# Side-chain replacements in a minibinder for EthD

The target was the ethyl tert-butyl ether degradation protein EthD from Pseudomonadaceae.

Target sequence: MYCVTVIYPRAEDGHFDFDYYRNQHIPHILKLLGDNVQRVELRRGLQAVDGTPAPFHCLLNTHILSAEQFQSVMAANADWVANDIPRYTNLQPIIQIDEIL

Starting minibinder sequence: GATIVPDPNKVKVVEVGDMRLVQADGILDSPARGGRQPAKAFVLVDKNDEVKNIEVMLAKTGEDVPVDSLTPQAQEDLKDFGRRIKRAYLAQ

Predicted starting complex, target first:
Amino acid sequence: MYCVTVIYPRAEDGHFDFDYYRNQHIPHILKLLGDNVQRVELRRGLQAVDGTPAPFHCLLNTHILSAEQFQSVMAANADWVANDIPRYTNLQPIIQIDEIL
Amino acid sequence: GATIVPDPNKVKVVEVGDMRLVQADGILDSPARGGRQPAKAFVLVDKNDEVKNIEVMLAKTGEDVPVDSLTPQAQEDLKDFGRRIKRAYLAQ
């Protein structure tokens, strides 16, 4: 079992449209990934533990069965992803694939 | 326009935060595409049972089927289908 972690770090003058992301972008990605997807968790950063602004504006965790299928699907749809990101954010995502222990 | 009939016995529900994505195998009947063929439908439903999005794709190719190519009645029937499917997240 694997998790794909997407993080949008805070940036000055950053914006993030959670309604578009959760209602348009995410469902489209899940459609492309098909049966590989087991669970999705979307989080809005509220604050750092010390009360300062959250270092991450948005976090998305997608539980998947196959990392290879994920990479293949994302490679095949890289242009769509790149063109859709500006519709909801000017932040640059950090993406990693995790093995769940 | 086109119609889609989802199979209530071939449904998968994916938790998306506090929403659910209802996925179902079904049959698309589209004159513009030469008639009937296998498809998959996706209905995103929030915690208040409001439908936030619907999507359809061809099962054989993965090609997106524009929702506005469905008749208005087919769109409403698909939304109603998604609302009727109980959350697997809460049943687990």
């Amino acid at each position: 079992m694997y998790c794909v972690t997407v993080i949008y770090p805070r940036a000055e003058d950053g914006h993030f449209d959670f309604d578009y992301y959760r209602n348009q972008h995410i469902p489209h990605i899940l459609k492309l990934l098909g049966d590989n997807v087991q669970r999705v968790e979307l989080r809005r950063g509220l604050q750092a533990v010390d009360g300062t602004p959250a270092p991450f504006h948005c976090l998305l965790n997608t539980h998947i069965l196959s990392a290879e299928q994920f990479q293949s699907v994302m490679a095949a749809n890289a242009d769509w992803v790149a063109n859709d990101i500006p519709r909801y954010t000017n932040l640059q995502p950090i993406i990693q694939i995790d093995e769940i222990l | 326009g086109a119609t889609i009939v989802p199979d209530p016995n071939k449904v998968k529900v994916v938790e998306v935060g506090d929403m659910r994505l209802v996925q179902a195998d079904g049959i698309l009947d589209s004159p513009a595409r030469g008639g009937r063929q296998p498809a998959k439908a996706f209905v995103l439903v929030d915690k208040n049972d409001e439908v936030k999005n619907i999507e359809v794709m061809l099962a054989k190719t993965g090609e997106d089927v524009p929702v506005d190519s469905l008749t208005p009645q087919a769109q409403e029937d698909l939304k109603d289908f998604g609302r009727r499917i109980k959350r697997a997240y809460l049943a687990q």

All structures and effects on binding described here were computed predictions rather than measurements.

## 1. D64L

Against the starting sequence, the D64L candidate lost heavily on predicted affinity. In a binder loop, D64 had formed a salt bridge with K31 on a target helix. Leucine offered no charge to pair with the lysine, and the candidate could not be placed reliably on the target. The acidic group therefore appeared important here, and D64 was retained.

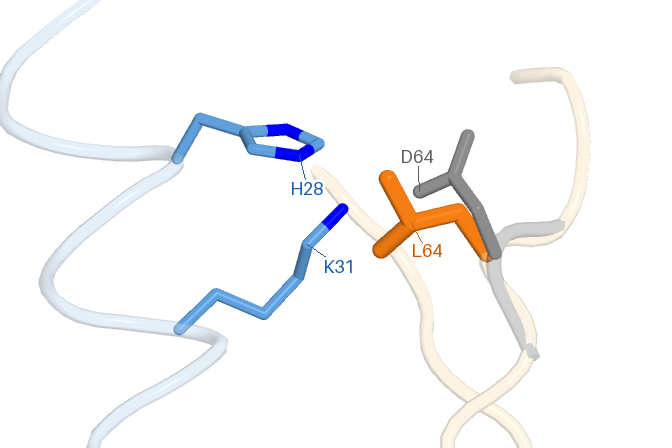
D64L laid onto the earlier design's pose near target H28 and K31, with the old side chain gray, the new one orange and target residues blue. Only one of the repeated predictions is pictured each time, with dashes for its possible hydrogen bonds; a bond that most other predictions lack is treated as absent in the text.

## 2. L44S

L44S, compared with the parent sequence, was predicted to preserve affinity. L44, on binder strand 4, had rested against target N23, whereas the smaller serine only grazed target N23 and P27. Elsewhere, binder M19, L21 and E55 gained contacts with target N23, P27 and H28, respectively, and binder K12 lost its hydrogen bond to the target's D35 backbone. The leucine seemed dispensable, but the replacement was not adopted.

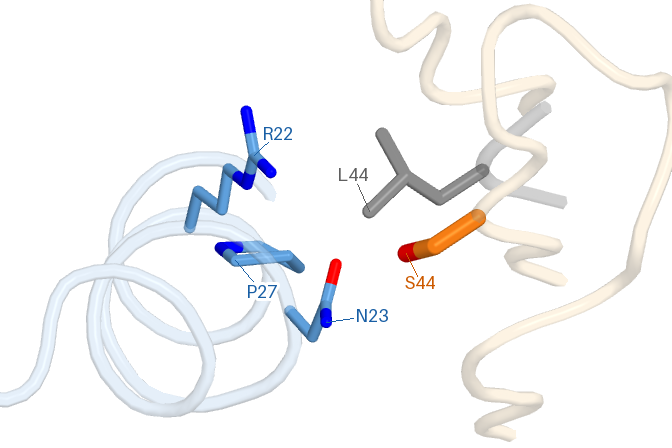
L44S beside target R22, N23 and P27.

## 3. F42W

When F42W was made, modelled binding stayed put. Phenylalanine and tryptophan at this strand 4 position each lay against target K31. The hydrocarbon stem of a lysine is a suitable partner for an aromatic ring, and the larger ring apparently had nothing to add. F42 remained.

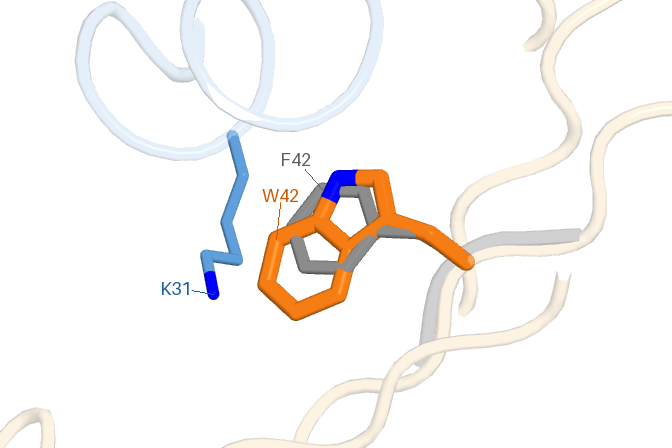
F42W beside target K31.

## 4. K12I

Against the parent sequence, the K12I candidate lost on predicted affinity. From binder strand 2, K12 had donated hydrogen bonds to the backbone of target loop residues D35 and V37. With isoleucine, no dependable bound arrangement emerged. A short, branched hydrocarbon cannot donate such bonds, which suggested that this loop called for a long, polar side chain. The replacement was discarded.

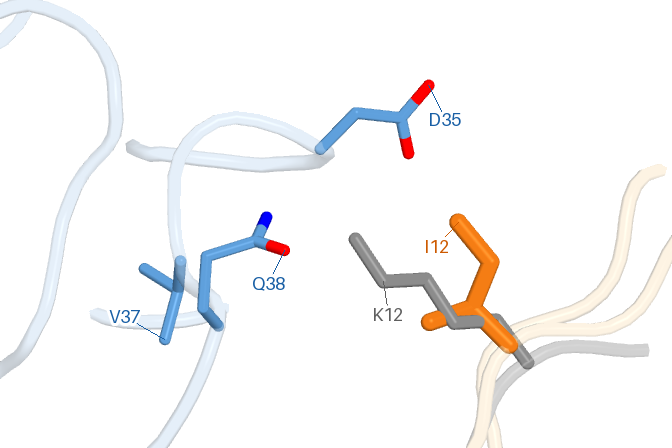
K12I near target D35, V37 and Q38.

## 5. E15V

E15V was predicted to leave affinity about where the parent sequence had it. E15, on binder strand 2, was hydrogen-bonded to target V40, main chain to main chain. Valine kept that bond and touched target R39, while binder L44 lost contact with target N23. The tolerance was consistent with strand pairing that did not rely on this side chain. The parent sequence was unchanged.

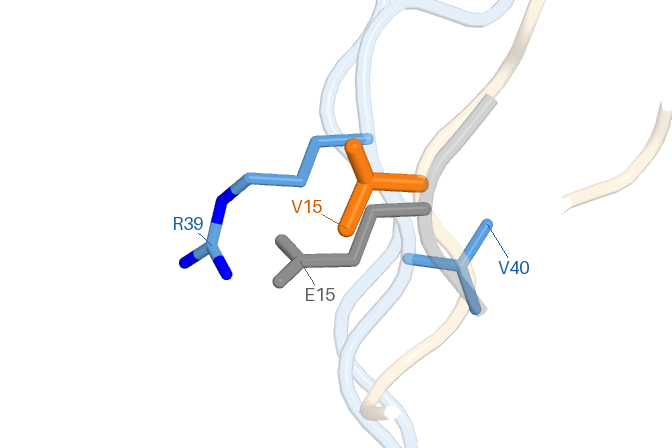
E15V alongside target R39 and V40.

## 6. G17S

With G17S in the binder, computed binding went up sharply. The loop glycine had shared a backbone hydrogen bond with target V40. Serine preserved it and added a hydrogen bond to the backbone of target L42. A small hydroxyl-bearing residue can satisfy polar groups along an exposed strand edge with little crowding, and this extension of the pairing probably explained the gain. G17S entered the parent sequence.

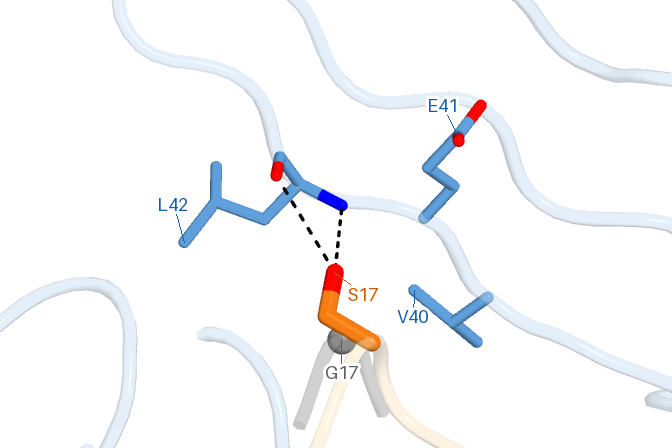
G17S alongside target V40, E41 and L42.

## 7. S17H/D64Y

The S17H/D64Y candidate fell far behind the new parent sequence on predicted affinity. Binder S17 had bonded to the backbone of target V40 and L42, and binder D64 had paired with target K31. With bulky rings at both loop positions, no trustworthy complex was obtained. Histidine may have crowded the strand edge, and tyrosine lacked the negative charge, as leucine had in candidate 1. Their effects could not be separated, and neither was kept.

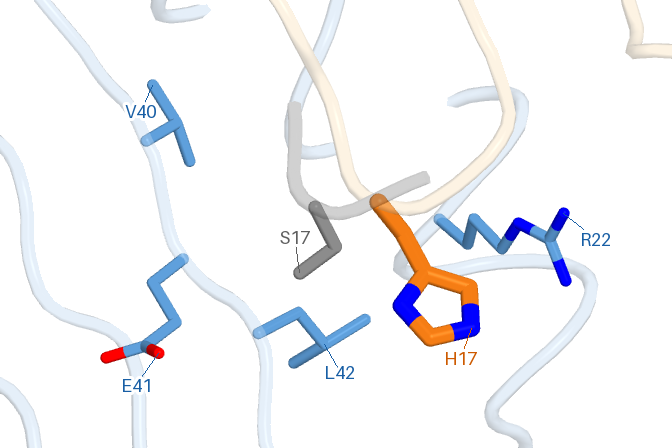
S17H near target R22, V40, E41 and L42.

## 8. E55Q

E55Q, compared with the parent sequence, was predicted to enhance affinity. On binder strand 5, E55 had lain against target K31 and formed a salt bridge with it. Glutamine stayed against that lysine, exchanged the salt bridge for a hydrogen bond, and also touched target P27 and bonded to its backbone.

An amide can donate a hydrogen bond to a backbone carbonyl, which a carboxylate cannot. A neutral side chain is also less costly to withdraw from water, and this may have mattered more, since binder D64 already supplied a countercharge for the lysine. E55Q was carried forward.

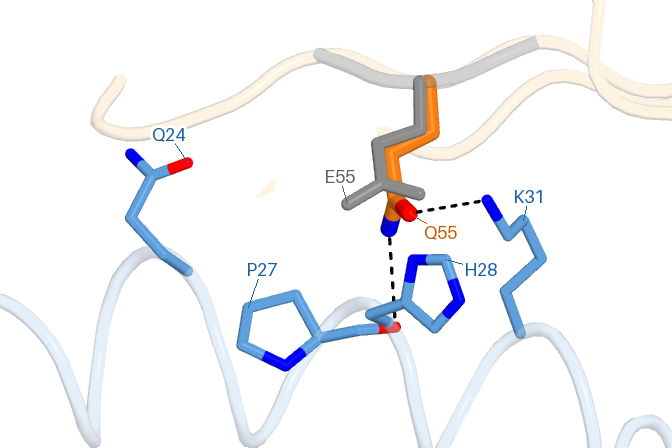
E55Q facing target Q24, P27, H28 and K31.

## 9. N53H

When N53H was introduced, modelled binding went down steeply. N53, on binder strand 5, had formed a hydrogen bond to the backbone of target N23. Histidine kept it and pressed against target N23 and P27, but nearby binder Q55 lost its hydrogen bonds to target P27 and K31. The ring may have disturbed the fit against the helix, although the contacts alone did not establish why the loss was so large. N53 stayed.

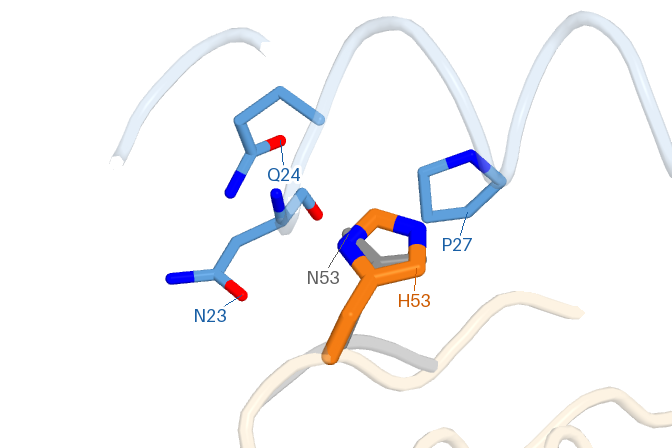
N53H facing target N23, Q24 and P27.

## 10. K52V/Q55M

Against the parent sequence, the K52V/Q55M candidate tied on predicted affinity. Both replacements lay on binder strand 5. Valine touched target N23 as lysine had, and binder L44 gained a contact with the same residue. Methionine lay against target P27 and K31 without glutamine's hydrogen bonds. Unless the valine compensated, those bonds were dispensable, making their loss an incomplete explanation for candidate 9. Neither replacement was adopted.

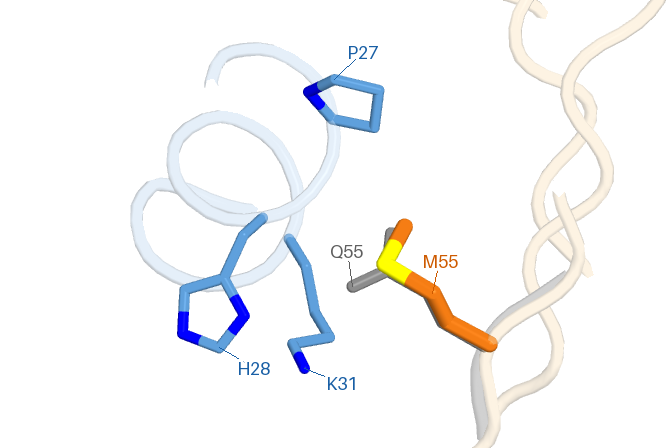
Q55M facing target P27, H28 and K31.

## 11. K12R/L21F

Relative to the parent sequence, K12R/L21F was expected to strengthen binding. Arginine on binder strand 2 kept the hydrogen bond to the backbone of target V37, and leaned against target D35 instead of bonding to it. On strand 3, L21 had touched target L30, while phenylalanine spanned both L30 and P27. Binder N53 also gained contact with target P27.

The broader ring plausibly covered more of the helix's nonpolar surface, but this candidate alone could not apportion the credit. Both replacements were carried forward.

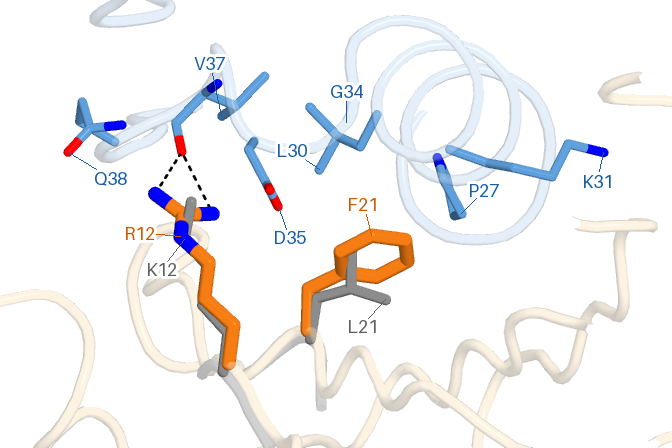
K12R/L21F with target P27, L30, D35, V37 and their neighbors.

## 12. V5I

With V5I, computed binding held level. Neither valine nor isoleucine at this position on binder strand 1 made a persistent contact with the target, so the extra carbon presumably had little opportunity to matter. V5 was retained.

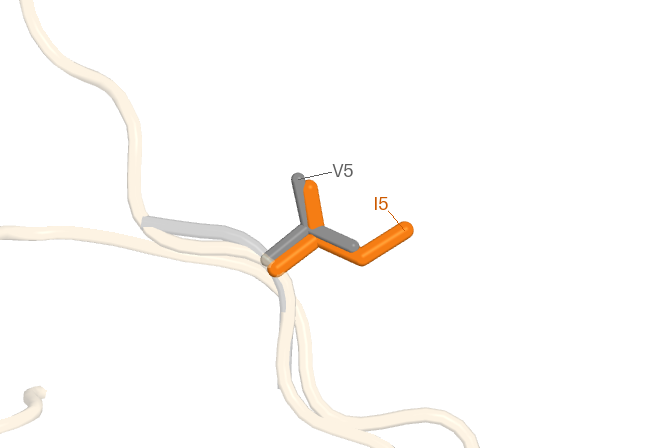
V5I, with no target residue close enough to be drawn.

## 13. R12K

The R12K candidate matched the parent sequence on predicted affinity. Restoring lysine on binder strand 2 brought back the hydrogen bond to the backbone of target D35 and maintained that to V37. Either long, basic side chain thus seemed to suit this target loop. Because binder F21 was still present, the reversion pointed to L21F as the main source of the gain in candidate 11. The parent sequence kept R12.

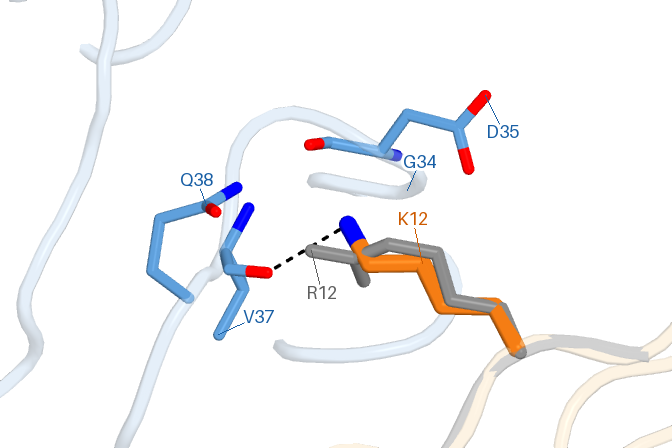
R12K near target G34, D35, V37 and Q38.

## 14. M19D

M19D, compared with the parent sequence, was predicted to raise affinity. M19, on binder strand 3, had rested against R22 of the target helix, and aspartate formed a salt bridge with that arginine instead. The gain could have come from the complementary charge, or from removing a long, flexible, nonpolar side chain from polar surroundings. M19D joined the parent sequence.

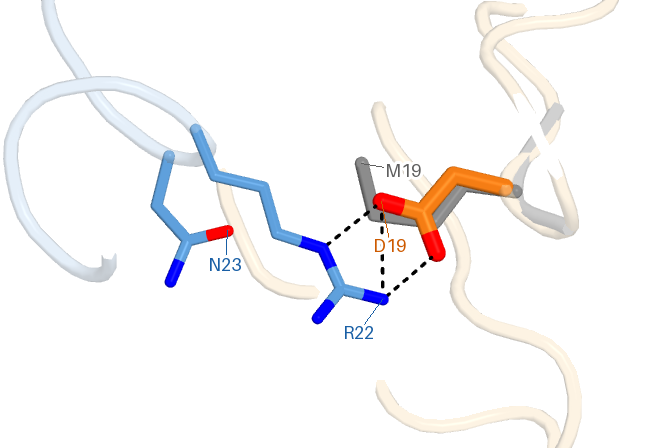
M19D beside target R22 and N23.

## 15. D19A

When D19A was made, modelled binding stayed about the same. Alanine gave up the salt bridge with target R22 and had no lasting target contact, while binder Q55 settled against target P27. The salt bridge therefore seemed unnecessary for the preceding gain. Aspartate and alanine are both short, so removal of methionine was the explanation that better fitted the two results. D19 remained in place.

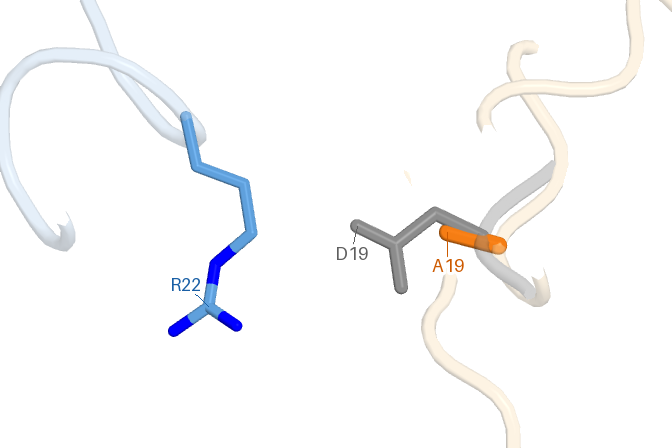
D19A beside target R22.

## 16. Q55M

Against the parent sequence, Q55M on its own tied on predicted affinity. Glutamine's hydrogen bonds to target P27 and K31 gave way to close packing of methionine against target P27, H28 and K31, and binder N53 lost its contact with target P27. Packing may have substituted for hydrogen bonding. The tie also fitted the idea that shedding the original glutamate's charge was what had helped at this strand 5 position. Q55 was kept.

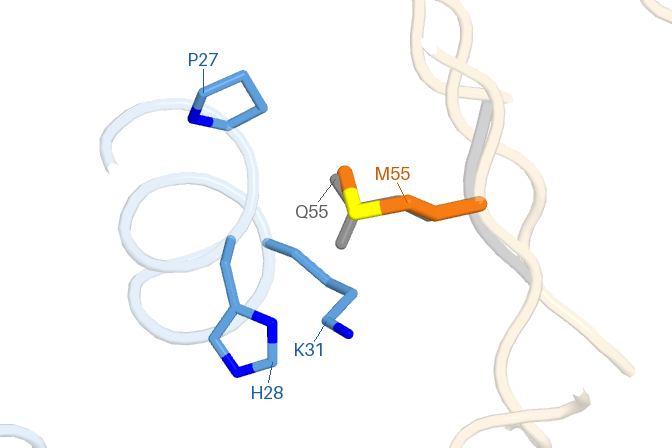
Q55M beside target P27, H28 and K31.

## 17. V16I/Q55M

V16I/Q55M was predicted to maintain the affinity of the parent sequence. On binder strand 2, V16 had touched target V40, and isoleucine reached target I26 and L30 as well. Methionine again traded hydrogen bonds for packing along the helix, while binder L44 gained contact with target N23 and binder N53 lost contact with target P27. Since Q55M alone had been neutral, the wider nonpolar contact of I16 apparently added little. Neither replacement was taken up.

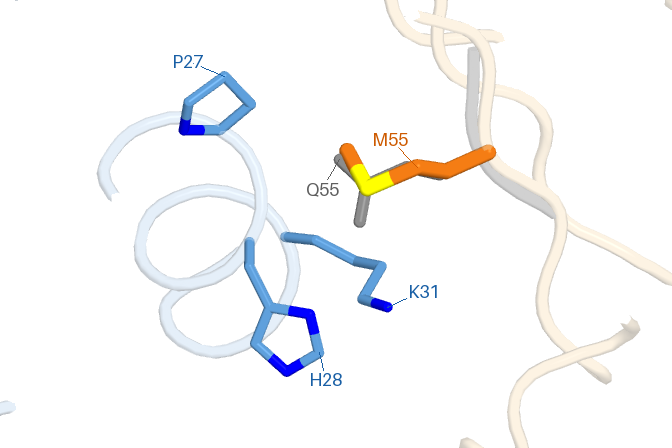
The Q55M replacement with target P27, H28 and K31.

## 18. S17G/Q23R

With S17G/Q23R in the binder, computed binding went down. Glycine kept the backbone pairing with target V40 but lost the hydrogen bond to target L42. On binder strand 3, Q23 had only brushed target G34, whereas arginine bonded to that residue's backbone and formed a salt bridge with target D35. Binder R12 also gained a salt bridge with target D35, and binder V14 met target R39.

In light of candidate 6, losing the serine was the likelier cause of the decline, although Q23R was never examined alone. Both replacements were discarded.

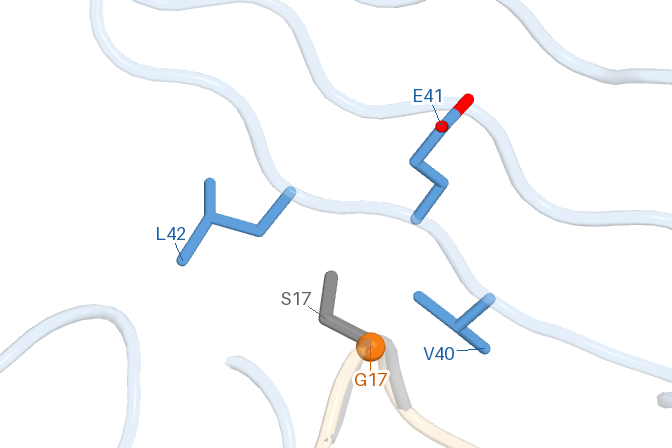
S17G alongside target V40, E41 and L42.

## The final design

The best design was candidate 14, which carried K12R/G17S/M19D/L21F/E55Q and was predicted to bind far better than the starting sequence, with a confidently modelled interface.

Final sequence: GATIVPDPNKVRVVEVSDDRFVQADGILDSPARGGRQPAKAFVLVDKNDEVKNIQVMLAKTGEDVPVDSLTPQAQEDLKDFGRRIKRAYLAQ

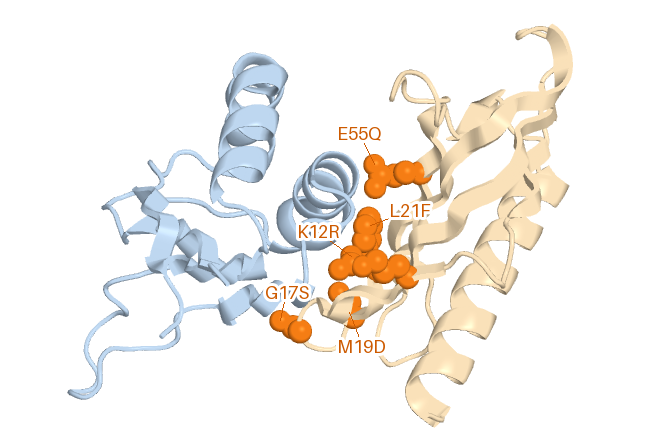
The whole final complex, with the target pale blue, the binder pale orange and the side chains that differ from the start as orange spheres.

## What the predictions favored for EthD

Along the target's strand edge, the predictions favored backbone pairing of binder positions 15 and 17 with target V40, and a small hydrogen-bonding residue, serine, at 17 to reach the backbone of target L42. At the target's D35–V37 loop, they favored a long, basic donor at binder position 12, either lysine or arginine.

Against the target helix, they favored an aromatic ring at binder position 21 over target P27 and L30, and asparagine at 53 beside the backbone of target N23. Near target R22, a short residue at binder position 19 served well, with or without a charge. Target K31 was best accommodated by a binder with aspartate at 64, an uncharged glutamine or methionine at 55, and either phenylalanine or tryptophan at 42.

The replacements to avoid, on these predictions, were leucine at binder position 64, isoleucine at 12, histidine at 53, glycine at 17, and bulky rings at 17 and 64 together. Extra contacts alone did not reliably raise predicted affinity. The gains came where a side chain's size and polarity appeared to match the patch of target facing it.